Q: The target is a zinc finger CHC2-type domain-containing protein from Actinomycetes: MAAFDPPDPRDIVAAVSPYAELSVLDVGVLRGTCPFCGSTAFRVRPGHGTFCCYGCGEGGDARAFRAAVERHG

The starting antibody Fv is: VH: EVQLVESGGGLVQPGGSLRLSCAASGFDFSRSFMHWVRQSPGKGLEWVARINVYLGNTRYADSVKGRFTISADTSKNTAYLQMNSLRAEDTAIYYCSRQGDDGYPGFDYWGQGTLVTVSS VL: DIQMTQSPILLSASVGDRVTITCRASQDIGYFLAWYQQRTNGSPRLLIYSTSNLQSGVPSRFSGSRSGTDFTLTISSLQPEDEADYYCQQTFTNPFTFGAGTKVEIK

Predicted structure:
Amino acid sequence: MAAFDPPDPRDIVAAVSPYAELSVLDVGVLRGTCPFCGSTAFRVRPGHGTFCCYGCGEGGDARAFRAAVERHG
Amino acid sequence: EVQLVESGGGLVQPGGSLRLSCAASGFDFSRSFMHWVRQSPGKGLEWVARINVYLGNTRYADSVKGRFTISADTSKNTAYLQMNSLRAEDTAIYYCSRQGDDGYPGFDYWGQGTLVTVSS
Amino acid sequence: DIQMTQSPILLSASVGDRVTITCRASQDIGYFLAWYQQRTNGSPRLLIYSTSNLQSGVPSRFSGSRSGTDFTLTISSLQPEDEADYYCQQTFTNPFTFGAGTKVEIK
Repeated sequence: MAAFDPPDPRDIVAAVSPYAELSVLDVGVLRGTCPFCGSTAFRVRPGHGTFCCYGCGEGGDARAFRAAVERHG
Repeated sequence: EVQLVESGGGLVQPGGSLRLSCAASGFDFSRSFMHWVRQSPGKGLEWVARINVYLGNTRYADSVKGRFTISADTSKNTAYLQMNSLRAEDTAIYYCSRQGDDGYPGFDYWGQGTLVTVSS
Repeated sequence: DIQMTQSPILLSASVGDRVTITCRASQDIGYFLAWYQQRTNGSPRLLIYSTSNLQSGVPSRFSGSRSGTDFTLTISSLQPEDEADYYCQQTFTNPFTFGAGTKVEIK
């Protein structure tokens, strides 16, 4: 029986994309505006399943991103 | 076309309050970052505050923390800056500006500015 | 706070000259630096974002570069309409600080 799988909770792009428009910066690296501080030093690495903002220090996996949304939102 | 129009500036005594408005049109305001930037002869351009209109979070320069509040009303496509406990050093032209959510590093649209004068 | 130190404060040049304005960040800000033009009685206008990317509608005589924490705005051939104040701004971390500005005037 094939049930519809929910979106992978580790899918960093799915977690981030509602809060930032992501575009390709380089192979395996997406850029956006940090939803938490507005820094343009915000990166998403889908292959690693991570995000990082070098401006405010928020970073981690998709779970960490959702936690940051709750803290900042 | 993108437009930003500030209003609400004027003369106020120290310790007073003003509320500035920034009426926006020509873009999706609900998914934007809105900023206030002020300009004075003594300090030049100084970033004051920003709001992520979609998420609702805010950031402030240390010089205005606790005194100023940035907010947005998506039903009116308007950002606000509530300024309390005003000081002489808050005298400036206040601009609102837009930052896109797609990683553009700069503020690509600016209003005409509104003058705030804090003086006895 | 990251300080942005601009030089010169005032630059007087002739039409056709190559003009260079510098901006130094007090710490590493990567490429996250924008340049603005402000003409007399005007609002700031974004010229360059991410150090070297020209904003749409900005003439190609404007260019930007970086060496470490030193950033440069260059106008390859100064035109009369380039008489203005120029500001750099870091977009790396809050507060998003501006340089003090450089006035460019035509002699």

A: The structures and binding outcomes here are all computational predictions, and none has been measured by experiment.

Q: With each chain numbered sequentially, the first design makes heavy-chain R31W and L55Q and light-chain F96L. R31 hydrogen-bonds to the target's P18 backbone, L55 rests against target Y19, P35 and F36, and F96 against target G38 and S39. What is the expected outcome?

A: Binding is likely impaired, so the starting design remains the parent. The complex is too uncertain to show new contacts or identify the edit responsible.

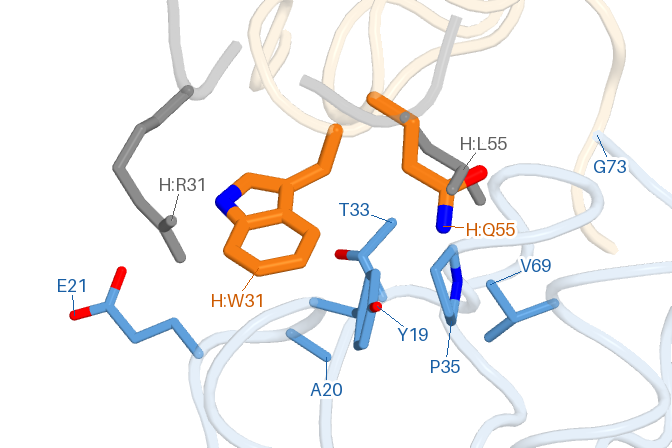
Heavy-chain L55Q and R31W near target Y19, A20 and P35, with old side chains gray, new ones orange and target residues blue. The close-ups each come from a single predicted structure, whose polar contacts are dashed; some don't hold up in repeat predictions, and the text doesn't count them.

Q: Next come heavy-chain D102Q and Y104I. D102 lies against target E21, another acid, while Y104 has no stable contact. Does predicted binding go down?

A: No, it rises greatly, and this becomes the parent. Q102 contacts target E21 and S23, and its backbone hydrogen-bonds to target R31. I104 only grazes target R31, T33 and T40. Relief of charge repulsion is a plausible reason, though either edit could contribute.

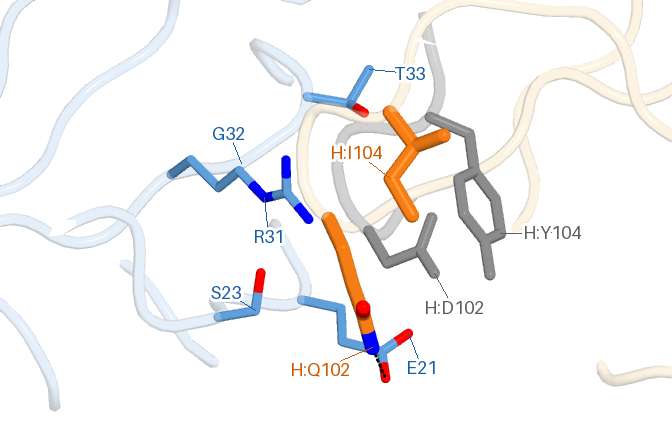
Heavy-chain D102Q and Y104I with target E21, S23, R31 and T33.

Q: Heavy-chain R59 hydrogen-bonds to the target's F36 backbone, and light-chain S50 brushes target R31. Do R59K and S50D bring stronger predicted binding?

A: No, it weakens, and the parent stays. D50 forms a salt bridge with target R31, but K59 loses the bond to F36. Lysine may be a poor substitute for arginine's broad hydrogen-bonding group here.

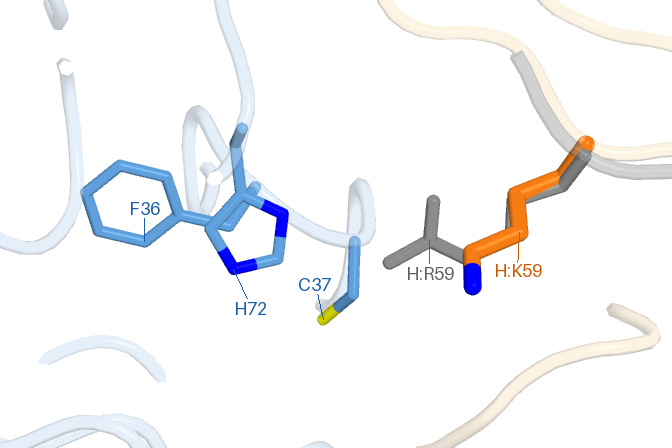
Heavy-chain R59K with target F36, C37 and H72.

Q: What is expected of heavy-chain F33Y and P105L with light-chain N94K? F33 sits against target T33 and P35, P105 against target T40, and N94 hydrogen-bonds to the target's C37 backbone.

A: Binding is likely much impaired, and the edits are dropped. No reliable placement on the target emerges. All three side chains grow, so crowding is possible, but there are no contacts to confirm it.

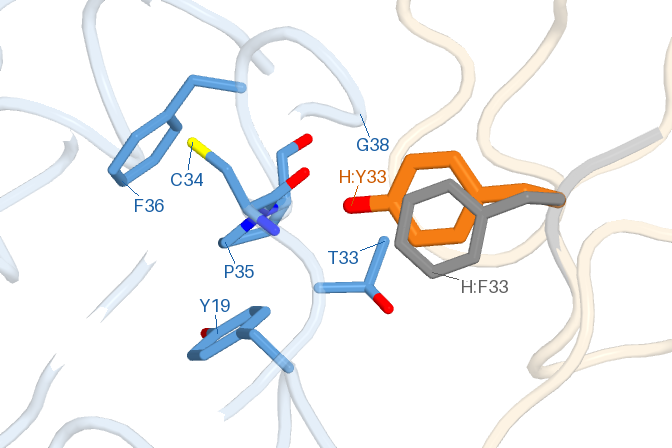
Heavy-chain F33Y laid onto the parent's pose, near target T33, P35 and G38.

Q: Heavy-chain R31 bonds to the target's P18 backbone, and the backbone of heavy-chain G103 to target T33. After R31W and G103M, does modeled binding fall?

A: Yes, it falls, so the parent is kept. W31 lies along target P18, Y19 and A20, and M103 meets target R31, but both original hydrogen bonds disappear. The added packing may not repay them, and the loop may need glycine's flexibility.

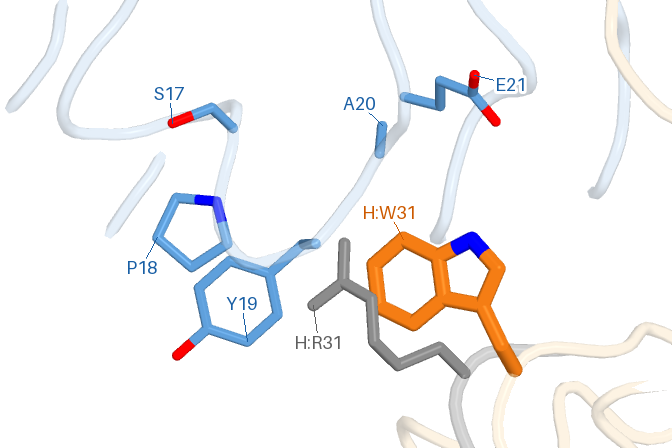
Heavy-chain R31W with target P18, Y19 and A20.

Q: Take heavy-chain R31D and D101N with light-chain F92T. R31 bonds to target P18, D101 sits by the like-charged target E21, and F92 covers target A41 and Y54. Is binding predicted to strengthen?

A: No, it weakens sharply, and none of these is kept. N101 still touches target E21, but D31 has no stable partner. T92 retains a backbone bond to target S39 while losing the ring's packing. Those losses probably outweigh any relief of repulsion.

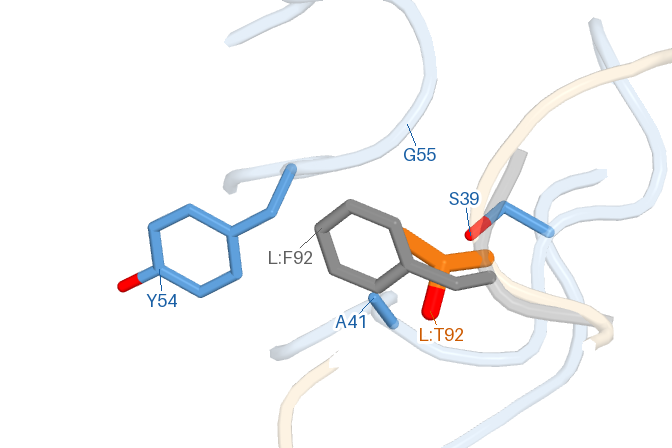
Light-chain F92T with target S39, A41 and Y54.

Q: How should heavy-chain R50T and G103I compare with the parent? R50 hydrogen-bonds to the target's F36 backbone and lies over its C37 and G38, while G103 has its backbone bond to target T33.

A: Binding is expected to be far poorer, and the parent stands. Neither new residue holds a contact. Threonine is probably too short to replace arginine, and branched isoleucine may restrict a backbone that glycine leaves free.

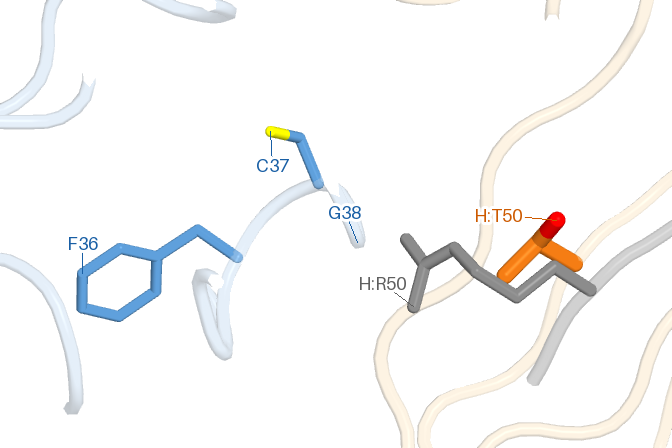
Heavy-chain R50T with target F36, C37 and G38.

Q: Now consider heavy-chain Y54L, D101W and Q102S. Y54 touches target Y19, D101 adjoins target E21, and Q102 contacts target E21, S23 and R31. Does predicted binding drop?

A: No, it improves, making this the parent. W101 spreads across target P18, Y19, A20 and E21, with backbone bonds to target E21 and T33. L54 still touches target Y19, and S102 contacts target E21 and T33, though heavy-chain R31 loses its bond to P18. Trading a repelled acid for a broad ring may explain the gain, but that edit is not isolated.

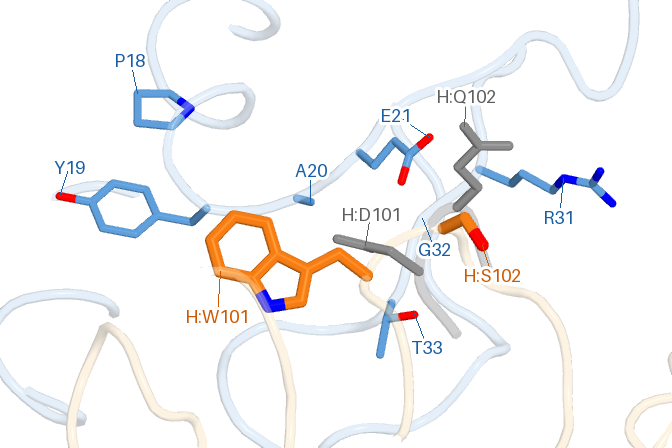
Heavy-chain D101W and Q102S with target Y19, A20, E21 and T33.

Q: Light-chain Y31 hydrogen-bonds to target R43, and light-chain F96 covers target G38 and S39. Do Y31R and F96M strengthen modeled binding?

A: No, it weakens, so both are discarded. The new arginine merely brushes target L25, and M96 keeps only the G38 contact. A lost hydrogen bond and the loss of a flat ring against the target loop could both matter.

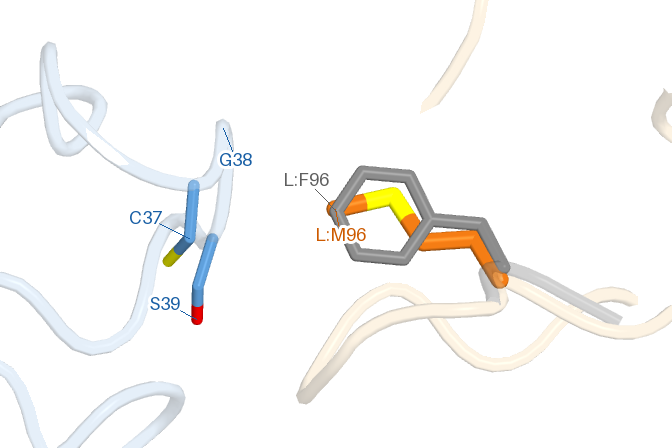
Light-chain F96M with target C37, G38 and S39.

Q: What is the prediction for heavy-chain L55F with light-chain F32Y? L55 rests on target Y19 and P35, and F32 on target T40, A41 and R43.

A: Binding is likely much impaired, leaving the parent in place. F55 also reaches target F36, V69 and H72, and Y32 hydrogen-bonds to target R43. However, heavy-chain N57 loses its bonds to the target's P35 and H72 backbones, so the larger residue at 55 may displace its neighbor.

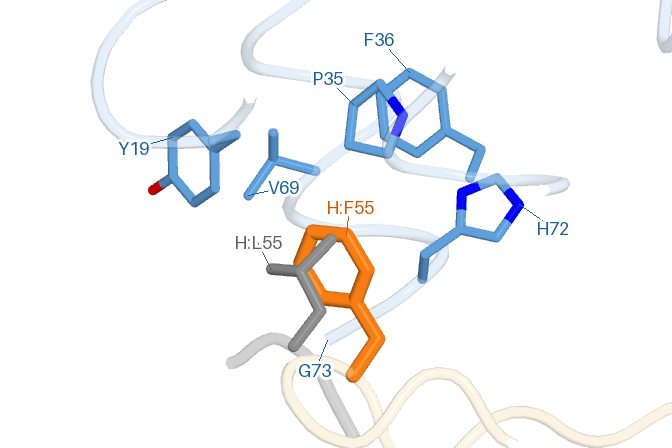
Heavy-chain L55F with target Y19, P35, F36, V69 and H72.

Q: Another design combines heavy-chain P105A with light-chain Y31N and F32S. P105 touches target T40, Y31 bonds to target R43, and F32 covers target T40, A41 and R43. Is binding expected to go down?

A: No, it goes up, and this becomes the parent. S32 hydrogen-bonds to target T40, A105 only skims it, and N31 has no stable contact. Heavy-chain R31 regains its bond to target P18, while heavy-chain R50 and I104 settle against target G38 and R31, respectively. Smaller side chains may let the antibody seat better, although a few other contacts are lost.

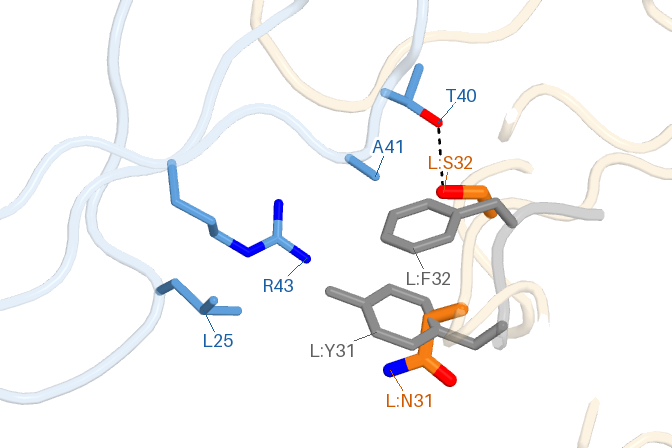
Light-chain F32S and Y31N with target T40, A41 and R43.

Q: Light-chain G30 and T51 make no lasting contact with the target. Do G30M and T51A bring stronger binding?

A: No, predicted binding about matches the parent, which is retained. M30 reaches target Y54, A51 stays out of contact, and heavy-chain R50 loses its packing against target G38. The small gain and loss may cancel.

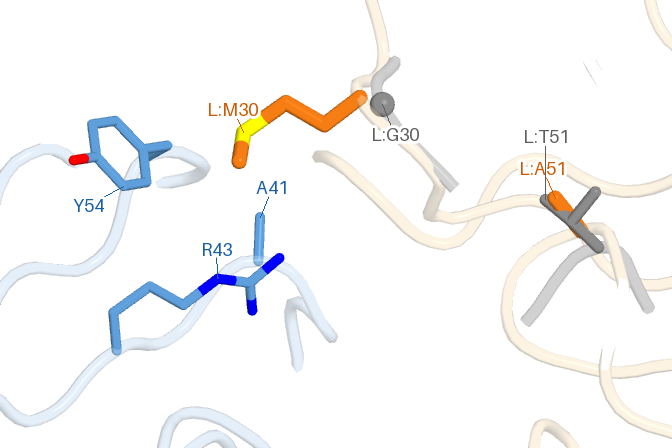
Light-chain G30M and T51A with target A41, R43 and Y54.

Q: What is expected from heavy-chain N52R and L55N? N52 hydrogen-bonds to the target's P35 backbone, and L55 sits against target Y19, P35 and F36.

A: Binding is likely far weaker, so neither carries forward. R52 touches target P35 without the hydrogen bond, and heavy-chain N57 loses its bond there too. N55 bonds to the target's H72 backbone but leaves the hydrophobic patch, which probably suits a polar amide poorly.

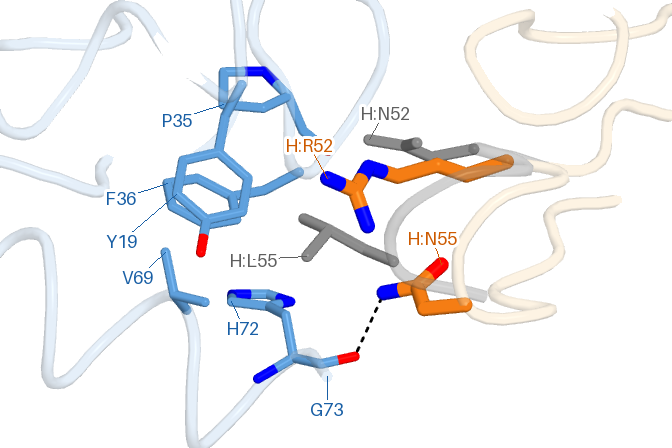
Heavy-chain L55N and N52R with target Y19, P35, F36 and H72.

Q: Heavy-chain L55 covers that same patch, and heavy-chain W101 lies on target Y19, A20 and E21. After L55T and W101Y, does predicted binding decline?

A: Yes, steeply, and the parent stays. T55 makes only glancing contact with target Y19 and G73, as does Y101 with target E21 and T33. Both seem too small to cover the original surfaces.

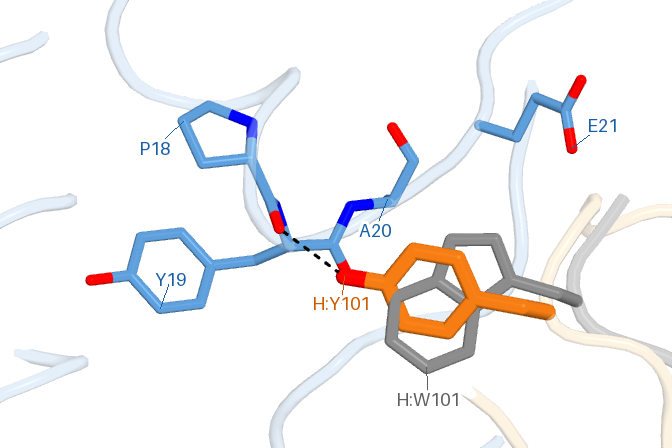
Heavy-chain W101Y with target P18, Y19, A20 and E21.

Q: Do heavy-chain L55W and S102Y improve modeled binding? L55 contacts target Y19, P35 and F36, while S102 now only brushes target E21 and T33.

A: No, it weakens, and the edits are dropped. W55 adds target V69 and H72 to its contacts, and Y102 rests on target A20 and E21. As with phenylalanine at 55, heavy-chain N57 loses both bonds to the target backbone, again suggesting too much bulk.

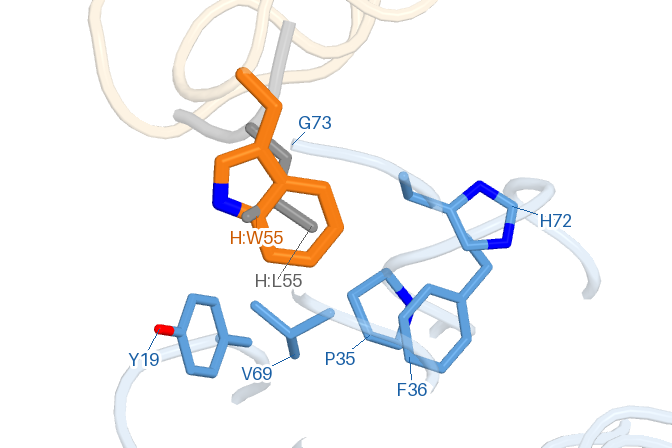
Heavy-chain L55W with target Y19, P35, F36, V69 and H72.

Q: What is the outlook for heavy-chain L54I with light-chain T91N? L54 touches target Y19, and T91 grips target T40 through packing and both backbone and side-chain hydrogen bonds.

A: Binding is predicted to be much impaired, so the parent holds. I54 still touches target Y19, and N91 keeps most of the grip on T40 but loses a backbone bond. Heavy-chain N57 also swaps its bond to target H72 for one to F36. These modest changes do not explain so large a drop.

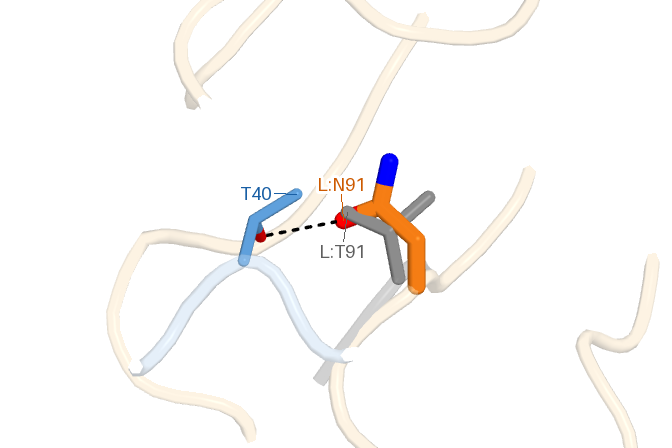
Light-chain T91N with target T40.

Q: Which design is best overall?

A: The one carrying heavy-chain Y54L, D101W, D102S (by way of glutamine), Y104I and P105A, plus light-chain Y31N and F32S. It is predicted to bind far better than the start, with a confidently modeled interface.

Its sequence is: VH: EVQLVESGGGLVQPGGSLRLSCAASGFDFSRSFMHWVRQSPGKGLEWVARINVLLGNTRYADSVKGRFTISADTSKNTAYLQMNSLRAEDTAIYYCSRQGWSGIAGFDYWGQGTLVTVSS VL: DIQMTQSPILLSASVGDRVTITCRASQDIGNSLAWYQQRTNGSPRLLIYSTSNLQSGVPSRFSGSRSGTDFTLTISSLQPEDEADYYCQQTFTNPFTFGAGTKVEIK

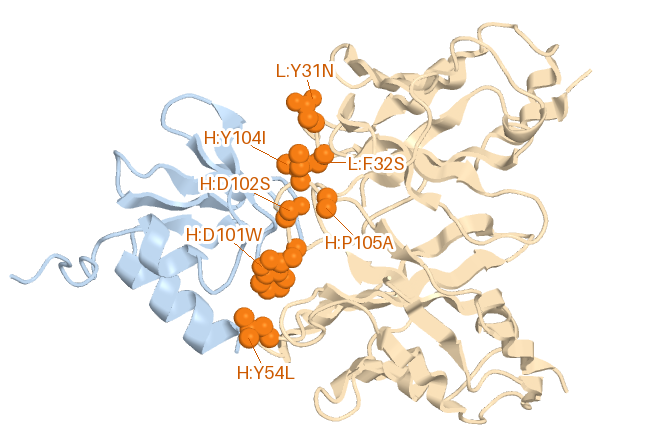
The whole final complex, with the target pale blue, the binder pale orange and side chains that differ from the start as orange spheres.

Q: What does this target want from a binder?

A: The predictions favor hydrogen-bond donors facing the exposed backbone of target P35 through G38: heavy-chain R50, N52, N57, R59 and Q99, and light-chain N94. Small polar residues, light-chain S32 and T91, hold target T40, and heavy-chain R31 reaches the target's P18 backbone.

Around these bonds, they favor closely fitted nonpolar side chains. That means leucines at heavy-chain 54 and 55 against target Y19, tryptophan at heavy-chain 101 across target Y19 to E21, and phenylalanines at heavy-chain 33 and light-chain 92 and 96. They also favor neutral residues near target E21 and small ones at heavy-chain 103 and 105.

They disfavor acids beside target E21, polar or aromatic replacements for heavy-chain L55, and extra packing that costs hydrogen bonds to the target backbone. Because every design combines edits, each single-position preference remains an inference.